The starting design is a nanobody that sets all three CDR loops against the helices and connecting loops of its target, a helix-turn-helix domain-containing protein from Asticcacaulis.

Target sequence: MDVERLIGWNFRRLRMLQNLSQEEMALRLGSVDQAYISQLESGGRNPTGRTIYRLARVLGVNPGELFSLDGAPNDIVGDPDVVETSVSVHGKRKR

Starting design: EVQLLESGGGEVQPGGSLRLSCAASGFTFSDYYMSWYRQAPGKQREWVSTILLNGWALYAESVKGRFTISRDNAKNTLYLQMSSLRAEDTAVYYCARPTSVSSLQRGNPNPVWGQGTLVTVKP

The two are predicted to dock like this:
Amino acid sequence: MDVERLIGWNFRRLRMLQNLSQEEMALRLGSVDQAYISQLESGGRNPTGRTIYRLARVLGVNPGELFSLDGAPNDIVGDPDVVETSVSVHGKRKR
Amino acid sequence: EVQLLESGGGEVQPGGSLRLSCAASGFTFSDYYMSWYRQAPGKQREWVSTILLNGWALYAESVKGRFTISRDNAKNTLYLQMSSLRAEDTAVYYCARPTSVSSLQRGNPNPVWGQGTLVTVKP
Repeated sequence: MDVERLIGWNFRRLRMLQNLSQEEMALRLGSVDQAYISQLESGGRNPTGRTIYRLARVLGVNPGELFSLDGAPNDIVGDPDVVETSVSVHGKRKR
Repeated sequence: EVQLLESGGGEVQPGGSLRLSCAASGFTFSDYYMSWYRQAPGKQREWVSTILLNGWALYAESVKGRFTISRDNAKNTLYLQMSSLRAEDTAVYYCARPTSVSSLQRGNPNPVWGQGTLVTVKP
């Protein structure tokens, strides 16, 4: 599972449900520009939990909506039976 | 106990207007999305509208521009203002508390439902 792309995919989906442009979304957030929103939606950002909360608030949704698997592309979700090879005490991060 | 009680249904002429209300209790109303659904006789339940936590509204294409969803968090009440009513709007209207935005049209497996209020648009 590509978590950064999942968050970005859900953010784009939820923004588009409300018929908002990336520019309009950046204005609502107040601390970012359109380029940030574009990078977020493509999975190029790894937002903190506090940032995820702020994104959800601006969208008018619960933070869990940004992690929804419903309708997510297979190249983001992956095979649910395949477990990432991480030792139980830490995860592997991608750059 | 979570309860949703719809009211305001009735009989109207085509082109008329009607306002539905849904009194909610048993939960922190302002923390939840709220929705209207409707079901015509012999048909499946159909999503009508959802109001988000920030007050933004989503509408089914068939009602866009004619219906307005709103909420009063101080009164724990959801509203649906219906105008330009048509015969195809005849249905039982249900208040619902959905669990997510992602499954509105697909019907969330466990939304909380009201008992419904009948709207009849006469010829």

All structures here are predictions, and each verdict on binding is computed from them rather than measured. Numbering runs sequentially along each chain, not by an antibody scheme, and residues are the binder's unless marked as the target's.

In CDR1, Y33 meets target V61, N62 and E65. CDR2 lies against target L17, Q18, L20 and the stretch around G60, while CDR3 reaches target R13, E65, S68 and D70.

## Variant 1

Problem: Y33 packs against target V61 and hydrogen-bonds to target E65 and the N62 backbone; L52 touches target Q18. What follows from Y to F at position 33 and L to N at position 52?

Solution: Predicted affinity falls sharply, and no reliable pose emerges. Losing the tyrosine hydroxyl or the leucine's packing could be responsible. The start remains the working design.

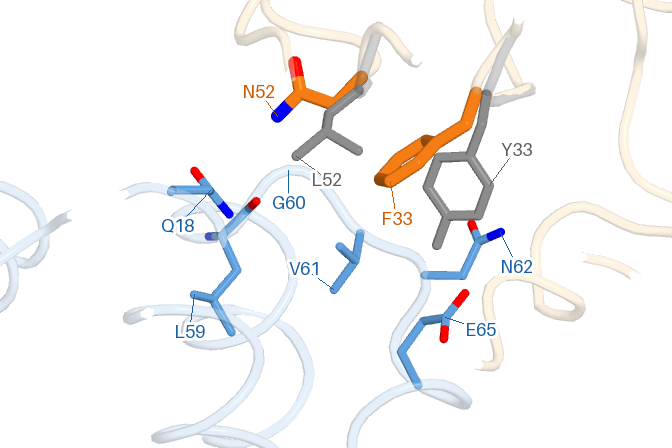
Y to F at position 33 and L to N at position 52, overlaid on the earlier pose near target Q18, N62 and E65, with old side chains gray, new ones orange and target residues blue. Dashes in these pictures mark polar contacts in a single prediction; the description keeps to bonds found in a majority of the models.

## Variant 2

Problem: W56 rests on target L20, and V101 contacts target E65. What about W to S at position 56 with V to I at position 101?

Solution: Computed binding goes up, and both mutations are kept. S56 only grazes target Q18. I101 retains a backbone hydrogen bond to target E65 and reaches target L14, so its extra carbon may improve hydrophobic packing.

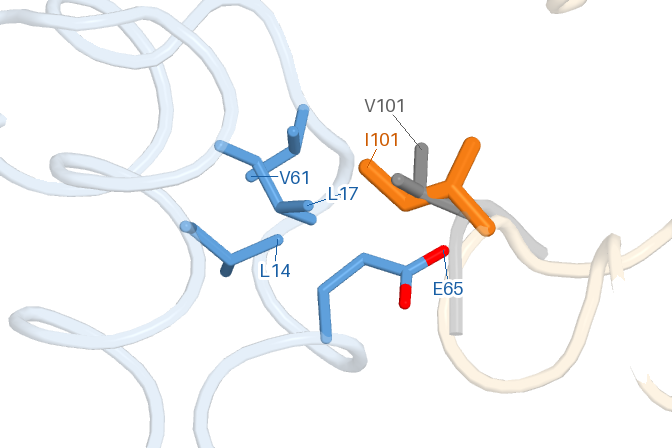
V to I at position 101, beside target L14 and E65.

## Variant 3

Problem: L52 touches target Q18, and S102 hydrogen-bonds to target R13, E65 and S68. How do L to H at position 52 and S to Q at position 102 fare?

Solution: They are predicted to be very harmful, leaving the pose uncertain. Histidine may pack poorly, or glutamine may be too long for serine's bonding network.

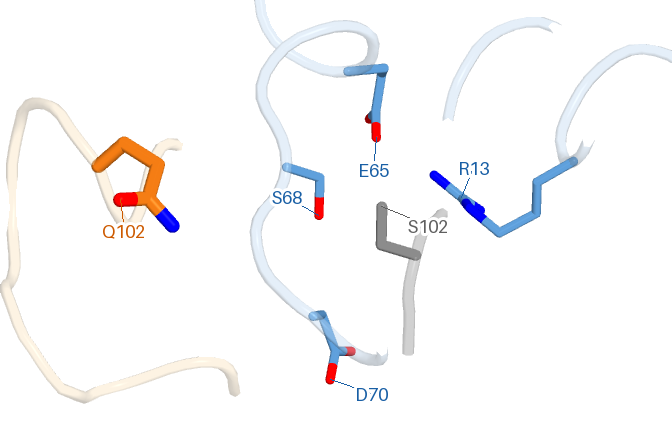
S to Q at position 102, overlaid on the earlier pose near target R13, E65 and S68.

## Variant 4

Problem: Y33 bonds to target N62 and E65, while S103 brushes target D70. What do Y to H at position 33 and S to H at position 103 do?

Solution: This is a much poorer predicted binder, with no dependable pose. H33 may be too short to replace tyrosine's hydrogen bonds.

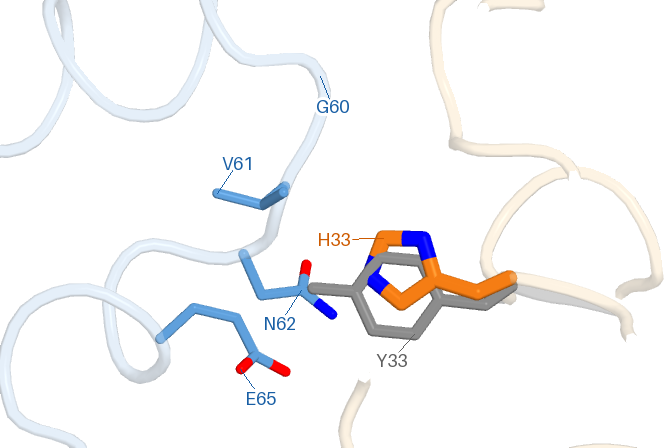
Y to H at position 33, near target V61, N62 and E65.

## Variant 5

Problem: L53 lies against target G60 and V61; S102 bonds to target R13, E65 and S68. What comes of L to R at position 53 and S to T at position 102?

Solution: Computed binding drops steeply, and the binder cannot be placed confidently. A long, charged arginine plausibly suits leucine's nonpolar contact badly.

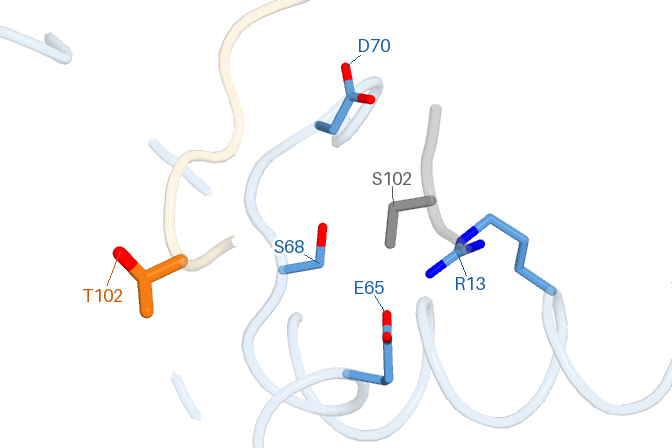
S to T at position 102, overlaid on the earlier pose near target R13, E65 and S68.

## Variant 6

Problem: S102 has those same partners, and Q105 has no lasting contact. What if S to T at position 102 accompanies Q to L at position 105?

Solution: Predicted affinity rises, and this becomes the working design. T102 bonds to target E65 and S68 while packing against target R13 and L14, and L105 covers target R13 and L17. Both probably help bury this helix face, which also points to R53 as the previous variant's trouble.

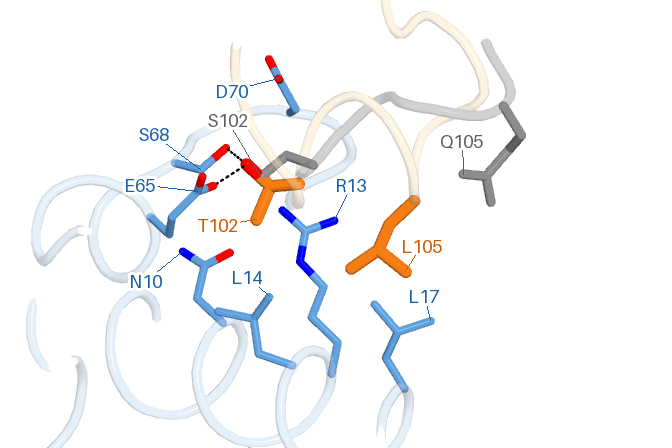
S to T at position 102 and Q to L at position 105, by target R13, L14, L17 and E65.

## Variant 7

Problem: S56 grazes target Q18, and L105 covers target R13 and L17. How does binding respond to S to Y at position 56 and L to Y at position 105?

Solution: The pair is expected to reduce affinity greatly. Y56 gains a hydrogen bond to target N19, but Y105 sits at target G64 instead, and T102 loses its hold on target R13. The rings may push the binder out of position.

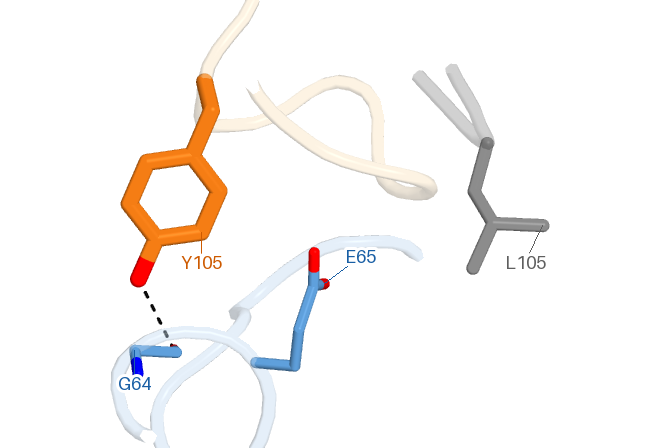
L to Y at position 105 near target G64 and E65, with the old binder overlaid on the new pose.

## Variant 8

Problem: S103 now hydrogen-bonds to target D70, and R106 leans on it. What results from S to F at position 103 and R to K at position 106?

Solution: Computed binding goes down. Neither new residue holds a contact, and L105 leaves target L17. Keeping a positive charge is apparently not enough.

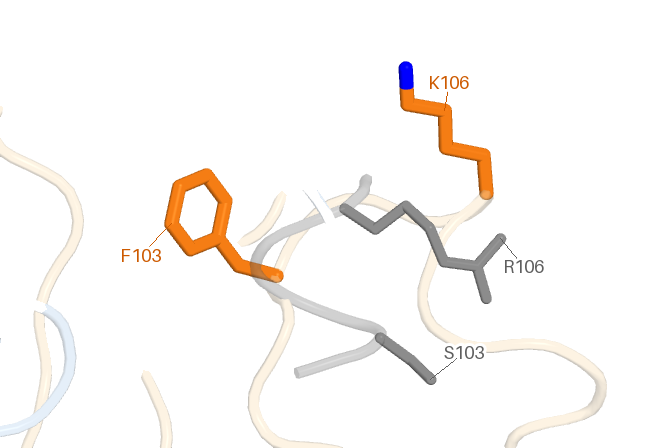
S to F at position 103 and R to K at position 106, with the old binder overlaid on the new pose and no target residue nearby.

## Variant 9

Problem: L105 covers target R13 and L17, and R106 meets target D70. What about L to R at position 105 with R to D at position 106?

Solution: Predicted affinity falls. Both positions disengage, and T102 loses its bonds to target E65. Each mutation puts a charge near a like one, so repulsion may contribute.

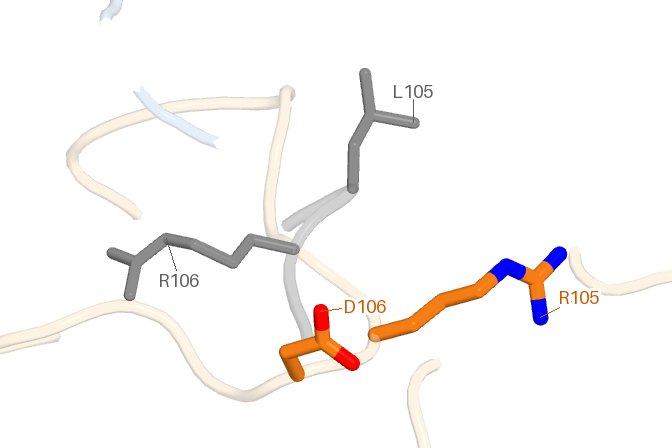
L to R at position 105 and R to D at position 106, with the old binder overlaid on the new pose and no target residue in range.

## Variant 10

Problem: T102 nestles among target R13, L14, E65 and S68, while R106 meets target D70. How do T to Y at position 102 and R to N at position 106 fare?

Solution: The variant is a poorer predicted binder. Y102 keeps those neighbours and bonds to target N10, and N106 bonds to target D70. Although L52 loses a contact with target G60, the contacts do not clearly explain the decline.

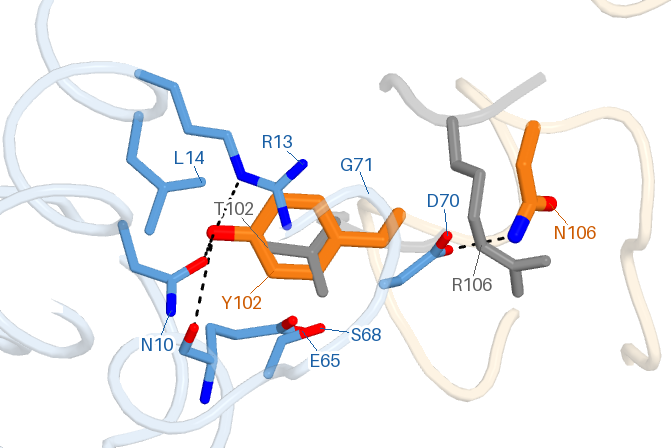
T to Y at position 102 and R to N at position 106, among target N10, R13, E65 and D70.

## Variant 11

Problem: L53 packs against target G60 and V61, and T102 against target R13, L14 and S68. What follows from L to Y at position 53 and T to S at position 102?

Solution: Computed binding falls a long way. Y53 adds a bond to target N62, but S102 misses target L14, and L105 slips off target R13. New polar contacts seemingly cannot offset lost packing or the ring's bulk.

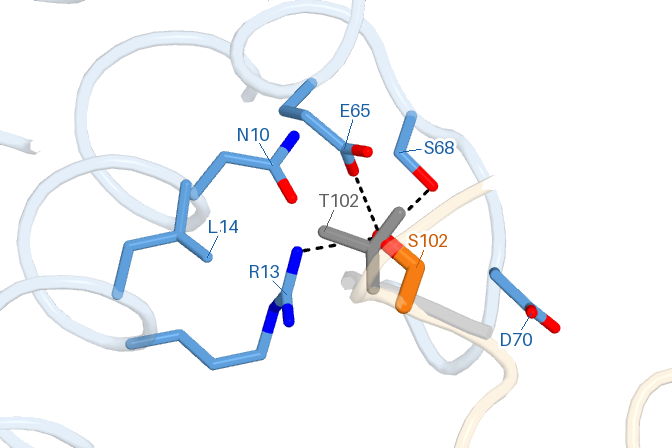
T to S at position 102, beside target R13, L14, E65 and S68.

## Variant 12

Problem: Y33 bonds to target N62 and E65, and L105 covers target R13 and L17. What do Y to T at position 33 and L to Q at position 105 do?

Solution: They are expected to reduce affinity severely. T33 scarcely reaches target G60, and Q105 has no stable partner. Threonine probably lacks the reach needed, and glutamine the hydrophobic surface.

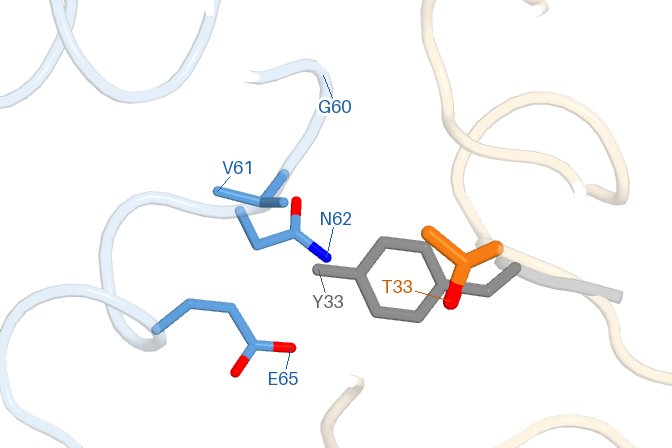
Y to T at position 33, near target G60, N62 and E65.

## Variant 13

Problem: L53 rests on target G60 and V61, and L105 on target R13 and L17. What comes of L to N at position 53 and L to I at position 105?

Solution: Predicted affinity plunges, with no trustworthy pose. Asparagine's polarity or isoleucine's different branching could spoil the packing.

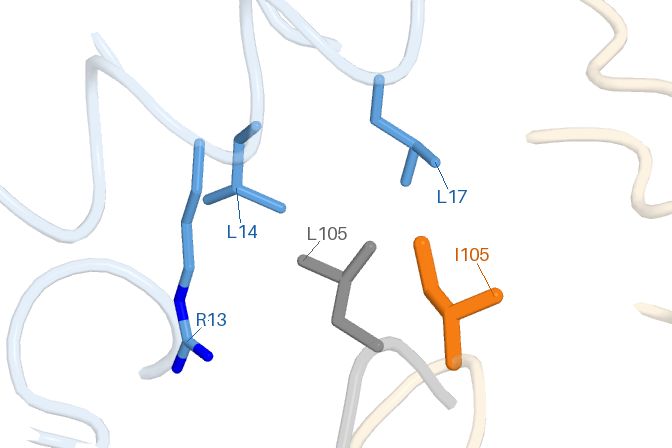
L to I at position 105, overlaid on the earlier pose near target R13, L14 and L17.

## Variant 14

Problem: L53 pairs backbones with target G60, and I101 touches target L14. What about L to W at position 53 with I to R at position 101?

Solution: The mutations are predicted to be very harmful, and the pose is unresolved. Tryptophan may crowd the target's loop, while arginine would bring charge to a hydrophobic contact.

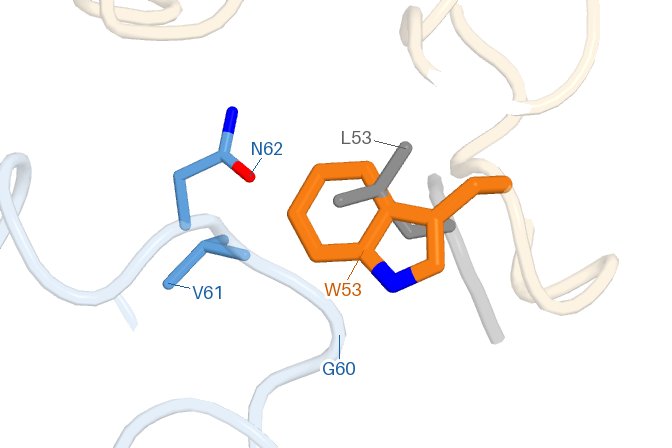
L to W at position 53, overlaid on the earlier pose near target G60, V61 and N62.

## Variant 15

Problem: N54 touches target G60, and L105 covers target R13 and L17. How does binding respond to N to T at position 54 and L to D at position 105?

Solution: Computed binding goes down. T54 still touches target G60, but D105 holds no contact and T102 loses some of its own. Removing leucine's packing is the likelier cause.

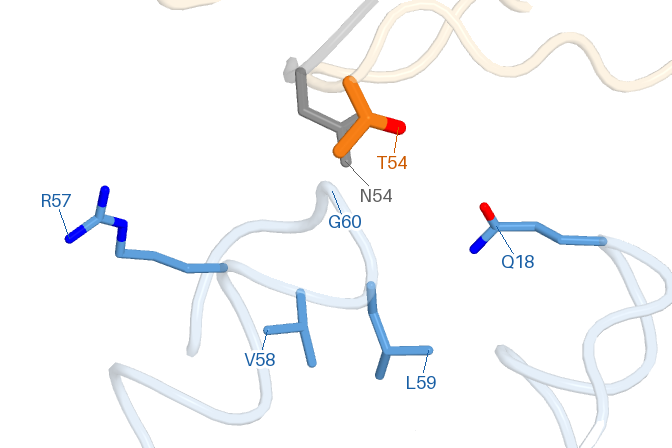
N to T at position 54, near target V58, L59 and G60.

## Variant 16

Problem: L52 contacts target Q18 and G60, and N54 also meets target G60. What results from L to Y at position 52 and N to Q at position 54?

Solution: A far poorer predicted binder results, without a convincing pose. The larger side chains may not fit so close to the target's backbone.

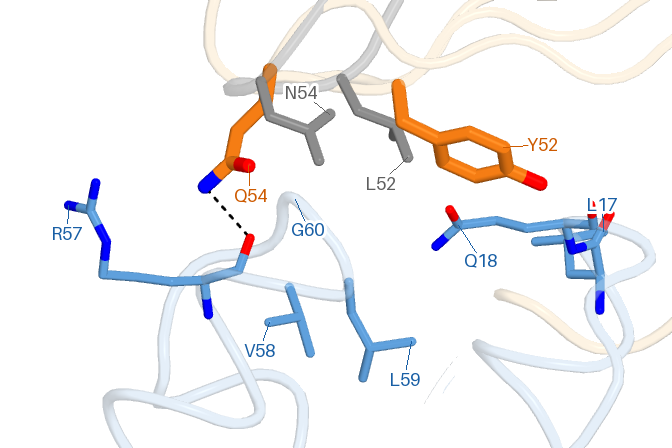
L to Y at position 52 and N to Q at position 54, overlaid on the earlier pose near target Q18 and G60.

## Variant 17

Problem: S103 hydrogen-bonds to target D70, and N110 has no regular target partner. How do S to G at position 103 and N to P at position 110 fare?

Solution: The pair is expected to enhance affinity and is kept. G103 only skims target D70, P110 makes no lasting contact, and L105 leaves target R13. Contacts do not explain the gain; glycine and proline might favor a suitable CDR3 shape.

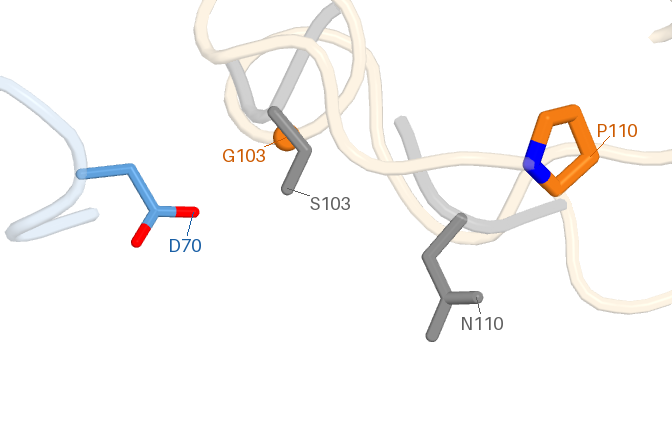
S to G at position 103 and N to P at position 110, with target D70.

## What the target wants

Variant 17 is the best design overall, a far better predicted binder than the start. It carries S56, I101, T102, G103, L105 and P110.

Final design: EVQLLESGGGEVQPGGSLRLSCAASGFTFSDYYMSWYRQAPGKQREWVSTILLNGSALYAESVKGRFTISRDNAKNTLYLQMSSLRAEDTAVYYCARPTSITGLLRGNPPPVWGQGTLVTVKP

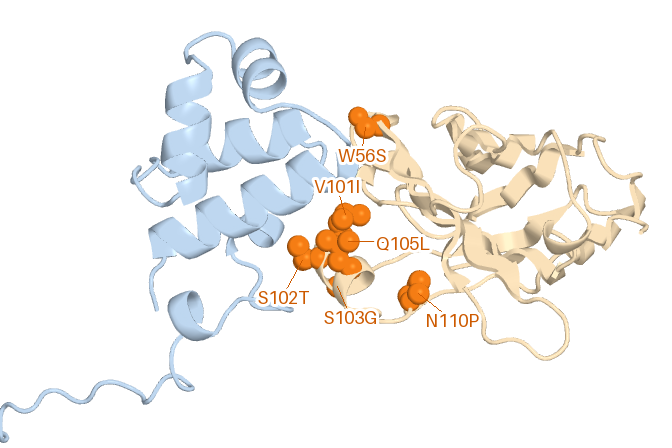
The final complex, with the target pale blue, the binder pale orange and side chains that differ from the start as orange spheres.

Because mutations come in pairs, individual preferences are inferences. The predictions favor tyrosine at position 33, whose ring and hydroxyl suit target V61, N62 and E65. They favor leucines at positions 52 and 53 around target G60, with L58 against target L17 and Q18.

In CDR3, they favor medium-sized hydrophobic residues, I101 and L105, over target L14 and L17. Compact T102 combines packing with hydrogen bonds to target E65 and S68, and R106 lies along target D70 and G71. G103 and P110 are favored together, perhaps for loop shape.

The predictions argue against replacing Y33, against polar or bulky substitutes at positions 52, 53 and 105, and against long side chains at position 102.